# Reading a Nanobody Interface on a DUF2867 Protein

The target is a DUF2867 domain-containing protein from the FCB group of bacteria, possibly just one domain of it. The binder is a nanobody.

Target sequence: MSSTEEAAPSTKPSVDEWLPHFDVESAHQITIEAPNQTVYDATRGLYLSDSRIIRCLFRLRGLPTSALNLEGLNQLHFKPLVEEPPNRYVLGLAGQFWTPSGHLLDFDPKGLQSLDPPGFAKAIWSFEIEAVTSASGVFRTMTRVHCADEGARRSFRRYWRFIGPFSGLIRRRMLHLIKKSAERAGHE

Starting nanobody: QVQLVESGGGSVQPGESLRLSCQASGRTFRILFMAWYRQAPGKQRELVARIFSDGDTEYGDSAWGRFTISRDNTRNTVYLQMTSLNVEDTAVYYCNGAFLFEDPDEGSGDYWGRGTQVTVSS

The site is mostly loop, including the target's Gln96, His103, Leu105 to Asp108 and Leu115 to Phe120, with Lys110, Gly111 and Ser114 in helix. Numbering runs sequentially along each chain, without an antibody scheme.

All structures and outcomes here are computed, and no experiment confirms them. Each step modifies the baseline, meaning the best design so far.

## Step 1: S108D

Q: How would you rate S108D: helps, hurts, or neutral?

A: It hurts badly in the prediction. The binder's Ser108, in CDR3, rests against target Phe107 and hydrogen-bonds through its backbone to target Ser114. Aspartate only grazes Ser114. A charge is probably unwelcome beside that aromatic ring, so serine stays.

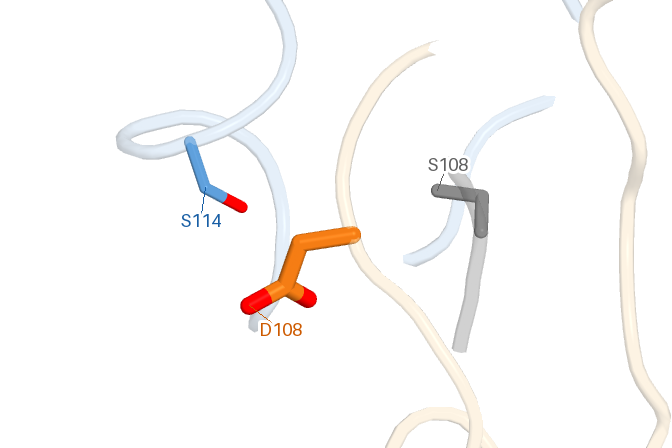
S108D near target Ser114, with the old binder overlaid on the new pose: old side chain gray, new one orange, target residues blue. In every panel, a dashed line is a polar contact in that particular model; the description keeps to bonds found in a majority of the models.

## Step 2: G107S

Q: Is G107S harmful or helpful?

A: Neither, the prediction suggests. In CDR3, Gly107 brushes target Asp108, while serine finds no lasting partner. The binder's Asp110 also loses its hydrogen bond to the backbone of target Asp116, at no evident cost. Glycine stays.

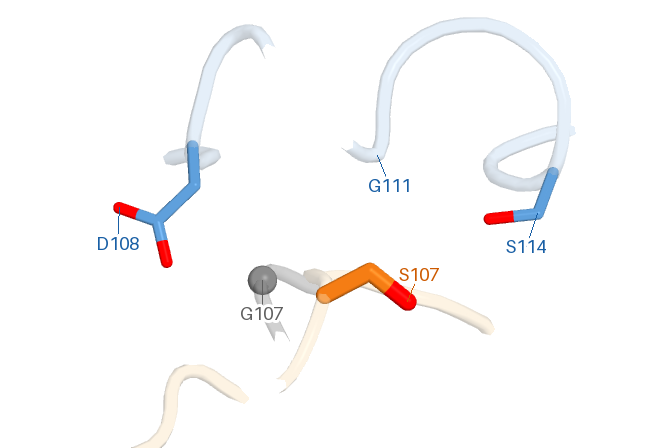
G107S with target Asp108, Gly111 and Ser114.

## Step 3: L32M

Q: Would L32M make the nanobody bind any differently from the baseline?

A: Yes, far more weakly, as modelled. Leu32 in CDR1 lies against target Leu105 and Asp106, and with methionine the binder cannot be placed reliably. Both are hydrophobic, so leucine's compact, branched shape may be what fits. We keep it.

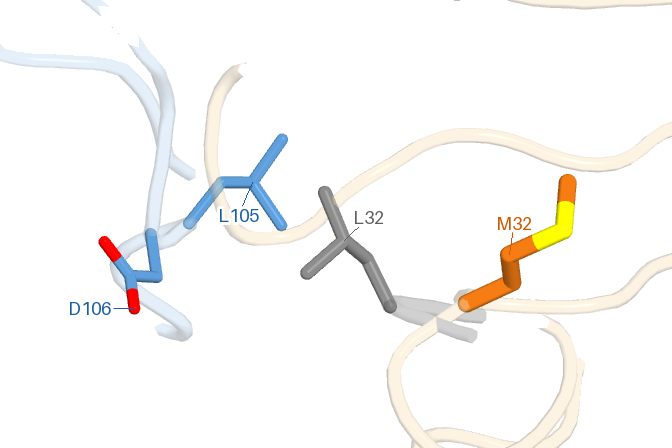
L32M overlaid on the earlier pose, beside target Leu105 and Asp106.

## Step 4: F33Y

Q: Does F33Y help, hurt, or leave things level?

A: It hurts predicted binding. Phe33 in CDR1 nestles among target Leu105, Pro117 and Phe120. Tyrosine keeps the last two but loses Leu105, and the binder's Asp110 again drops its hydrogen bond. The added hydroxyl probably suits this nonpolar patch poorly, so phenylalanine remains.

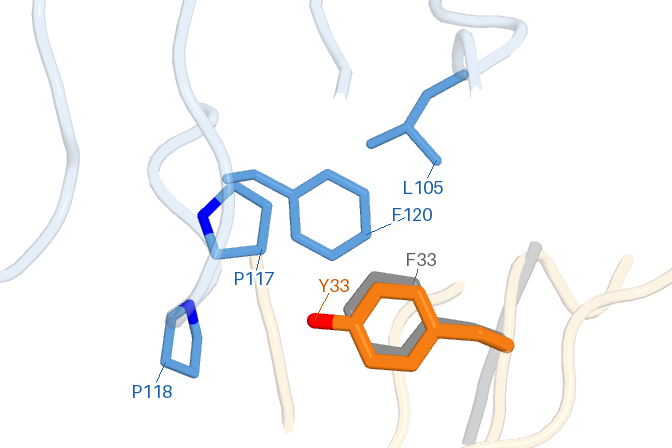
F33Y among target Leu105, Pro117, Pro118 and Phe120.

## Step 5: S108I and D110E

Q: Are S108I and D110E together harmful or helpful?

A: Very harmful, by the prediction. In CDR3, Ser108 meets target Phe107 and Ser114, while Asp110 meets target Asp116 and Pro117. With both side chains enlarged, no dependable pose emerges. Crowding is plausible, but we cannot single out either replacement, and both are dropped.

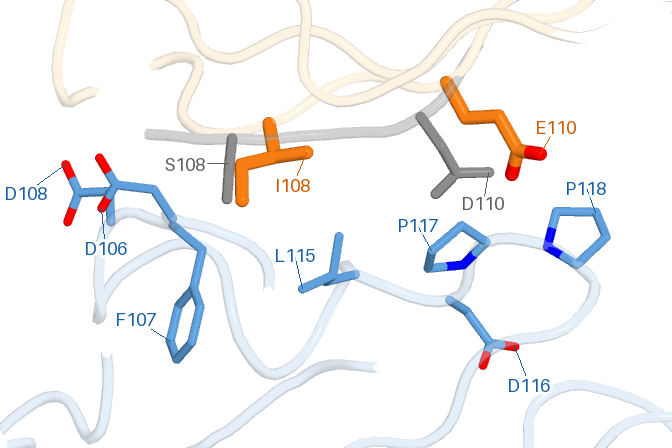
S108I and D110E near target Phe107, Leu115, Asp116 and Pro117.

## Step 6: R50Y and P104F

Q: Would R50Y with P104F change how the nanobody binds?

A: Predicted strength is essentially unchanged. Tyr50 in CDR2 repeats arginine's contact with target Phe120 and its hydrogen bond to the target's Pro118 backbone, and adds one to target Gln96. In CDR3, Phe104 loses proline's faint touch on target Asp108 and Lys110.

Meanwhile, the binder's Glu58 trades its bond to Gln96 for contact with target His103, and the binder's Leu100 leaves target Asp106. Gains and losses may cancel, and the baseline stands.

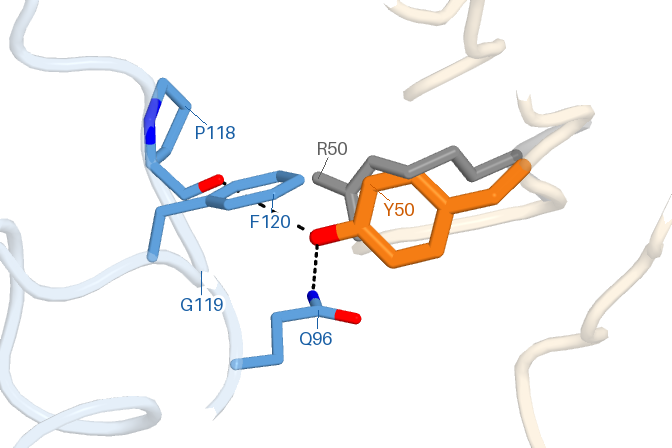
R50Y with target Gln96, Pro118, Gly119 and Phe120.

## Step 7: S108T

Q: How would you rate S108T?

A: It helps, according to the prediction. Threonine keeps serine's backbone hydrogen bond to target Ser114 but loses the contact with target Phe107, so contacts do not explain the gain. Perhaps its branched, uncharged side chain steadies CDR3. S108T joins the baseline.

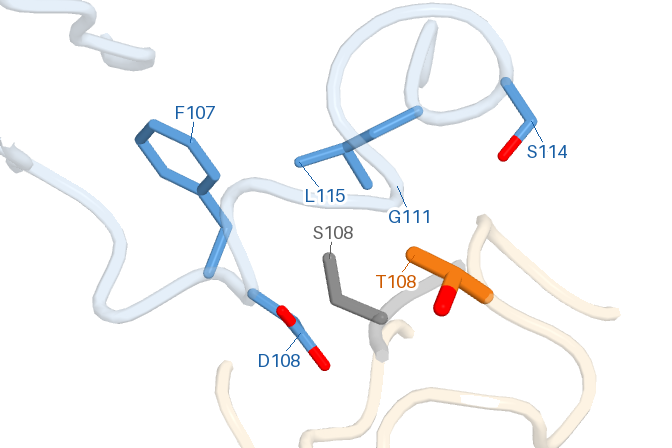
S108T with target Phe107, Ser114 and Leu115.

## Step 8: F33Y and T108I

Q: Is F33Y with T108I harmful or helpful?

A: Severely harmful, the model indicates. The binder's Phe33 sits in the nonpolar patch and its Thr108 bonds to target Ser114, but the variant has no trustworthy pose. Tyrosine was already unfavorable alone. Isoleucine may add to the damage, though it is never tested by itself. Neither is kept.

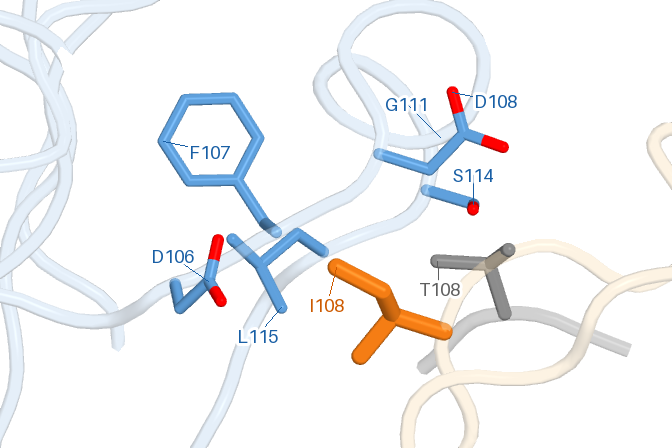
T108I near target Phe107, Asp108, Ser114 and Leu115.

## Step 9: R30H and F33H

Q: Would R30H and F33H alter binding relative to the baseline?

A: Yes, it is predicted to be much weaker. In CDR1, Arg30 forms a salt bridge with target Asp106, next to Phe33's nonpolar contacts. With two histidines, the pose becomes uncertain. Histidine is shorter than arginine, usually uncharged, and more polar than phenylalanine, so either replacement could be responsible. Both are discarded.

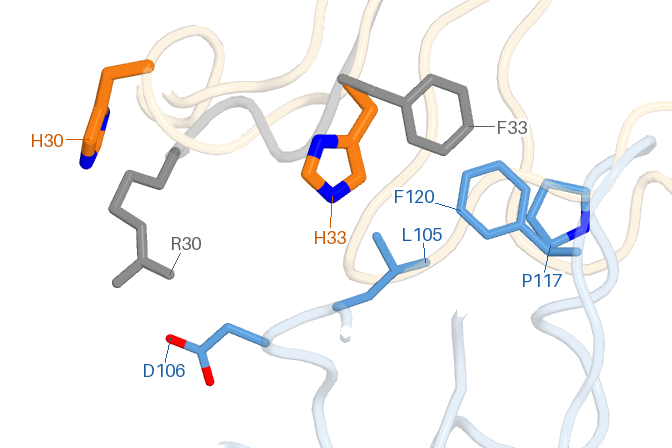
R30H and F33H overlaid on the earlier pose, with target Leu105, Asp106, Pro117 and Phe120.

## Step 10: E102L

Q: Does E102L help, hurt, or come out neutral?

A: It comes out neutral in the prediction. Neither glutamate nor leucine at this CDR3 position touches the target consistently, which probably explains the indifference. Glutamate stays.

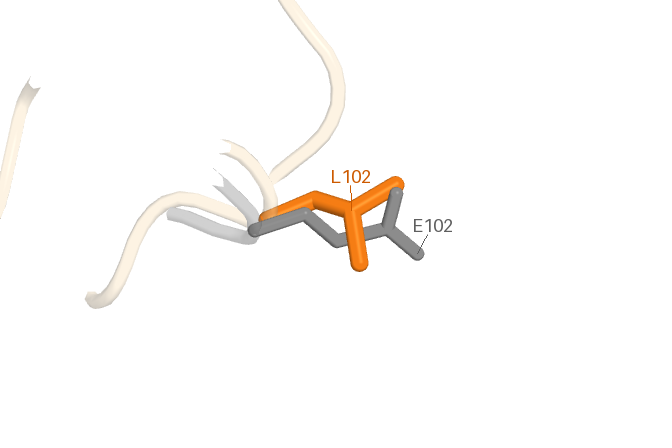
E102L, with no target residue close enough to draw.

## Step 11: D54S and E106G

Q: Are D54S and E106G harmful or helpful?

A: Helpful, the prediction suggests. Position 54 in CDR2 has no stable contact before or after. In CDR3, Gly106 lightly touches target Asp108, where glutamate had no regular partner.

The larger changes are nearby. The binder's Gly107 gains a backbone hydrogen bond to target Asp108, and its Asp110 gains contact with target Leu115. Its Asp105 swaps a salt bridge with target Lys110 for a backbone hydrogen bond, while its Leu100 leaves target Asp106.

Glycine may let the loop settle differently, and shedding two negative charges may suit a site with several aspartates. We cannot divide the credit, and both replacements enter the baseline.

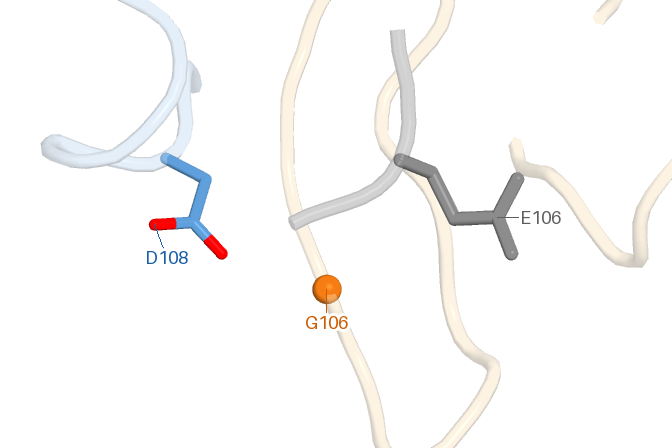
E106G near target Asp108, with the old binder overlaid on the new pose.

## Step 12: F52Y

Q: Would F52Y leave the nanobody binding any differently?

A: Yes, far more weakly, as computed. Phe52 in CDR2 leans on target His103 and Phe120, and tyrosine yields no convincing pose. As at binder position 33, an extra hydroxyl seems hard to accommodate. Phenylalanine stays.

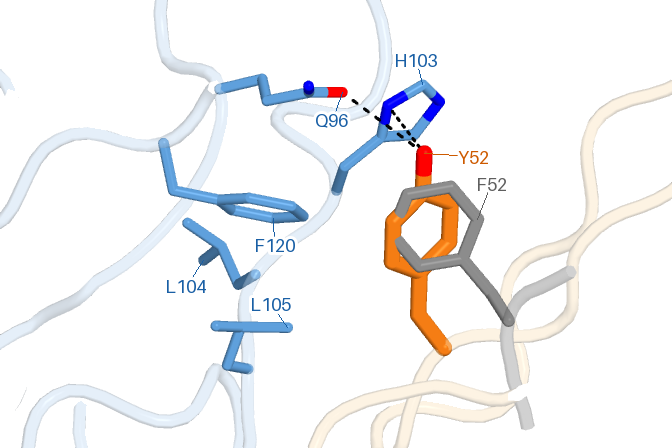
F52Y with target Gln96, His103, Leu105 and Phe120.

## Step 13: D56R

Q: What is your rating for D56R?

A: It hurts predicted binding greatly. Asp56 in CDR2 hydrogen-bonds to target His103 in the starting design but only skims it in the baseline. With arginine, the binder's placement is unreliable. So faint a contact hardly explains the loss, though bulk or reversed charge might. We keep aspartate.

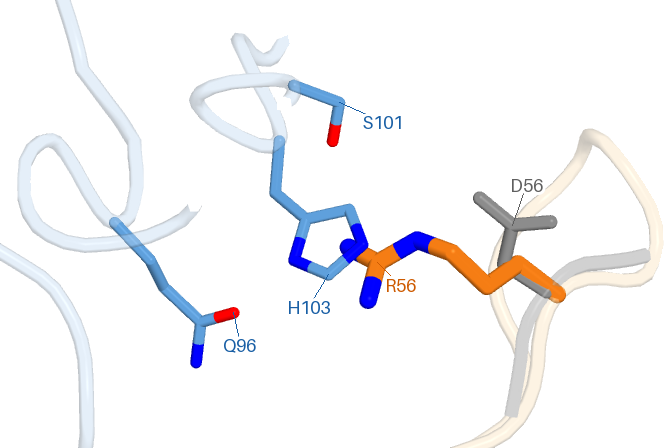
D56R overlaid on the earlier pose, near target Gln96, Ser101 and His103.

## Step 14: F33L and D110N

Q: Is F33L with D110N harmful or helpful?

A: Highly harmful, by the model's estimate. Leucine removes the ring at binder position 33. Asparagine removes the charge of the binder's Asp110, which meets target Leu115, Asp116 and Pro117. No credible pose remains. Leucine may underfill the patch, but the effects cannot be separated, and neither is retained.

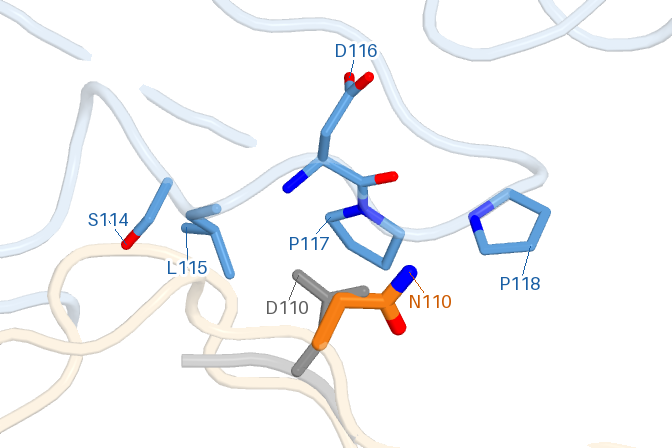
D110N overlaid on the earlier pose, with target Leu115, Asp116 and Pro117.

## Step 15: D56N and D110A

Q: Would D56N with D110A bind any differently from the baseline?

A: Yes, much more weakly in the prediction. The binder's Asn56 loses the light touch on target His103. Its Ala110 keeps target Pro117 but loses Leu115 and the bond to Asp116. A new contact between framework Asn96 and target Pro118 does not compensate. Alanine may be too small, or position 56 may need its charge. Both aspartates stay.

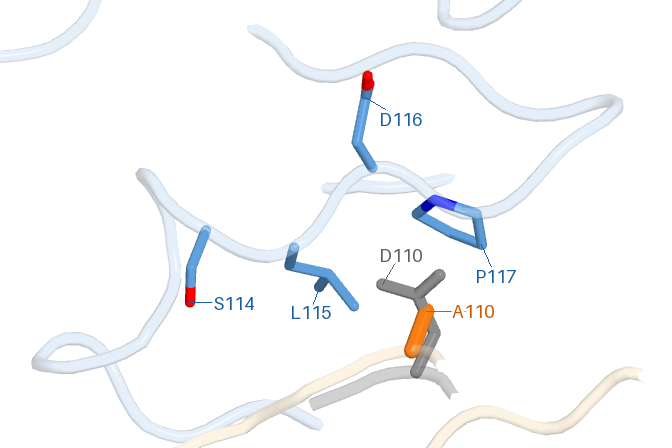
D110A with target Leu115, Asp116 and Pro117.

## Step 16: D110L

Q: Does D110L help, hurt, or make no difference?

A: It makes little predicted difference. Like alanine, leucine retains only target Pro117, and the binder's Leu100 also loses target Phe107. So neither Asp110's charge nor its hydrogen bond appears essential, and leucine's nonpolar bulk may make up for them. The baseline stands.

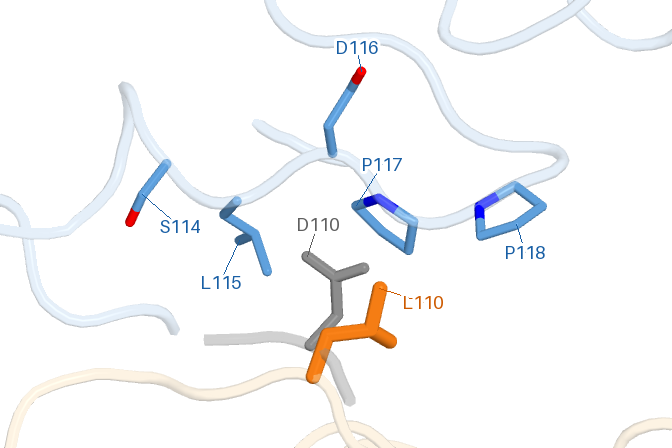
D110L with target Leu115, Asp116 and Pro117.

## The resulting design

The best design comes from step 11 and carries D54S, E106G and S108T. Its predicted binding is far better than the starting nanobody's, with moderate confidence in the interface. In this model, its Thr108 rests against target Phe107 and Leu115 and hydrogen-bonds to the backbone of target Asp108.

Final nanobody: QVQLVESGGGSVQPGESLRLSCQASGRTFRILFMAWYRQAPGKQRELVARIFSSGDTEYGDSAWGRFTISRDNTRNTVYLQMTSLNVEDTAVYYCNGAFLFEDPDGGTGDYWGRGTQVTVSS

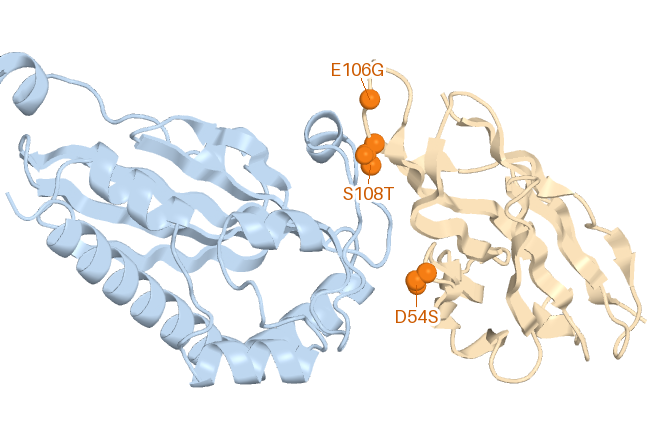
The final complex, with the target pale blue, the binder pale orange and side chains that differ from the start as orange spheres.

## What this target wants

The predictions favor a closely fitted nonpolar core: the binder's Leu32, Phe33 and Phe52 against the target's His103, Leu105, Pro117 and Phe120. Around it, the binder's Arg30 pairs with target Asp106, its Glu58 bonds to target Gln96, and its Tyr37, Arg50 and Trp112 meet target Pro118. None of these surrounding residues is tested alone, though tyrosine at 50 is tolerated alongside P104F.

In CDR3, the predictions favor small, uncharged threonine at 108 and, together with Ser54 in CDR2, glycine at 106. Binder position 110 accepts aspartate or leucine, and 102 accepts glutamate or leucine.

They argue against methionine at binder position 32, tyrosine at 33 or 52, arginine at 56 and aspartate at 108. In the core, even a conservative replacement is predicted to be costly.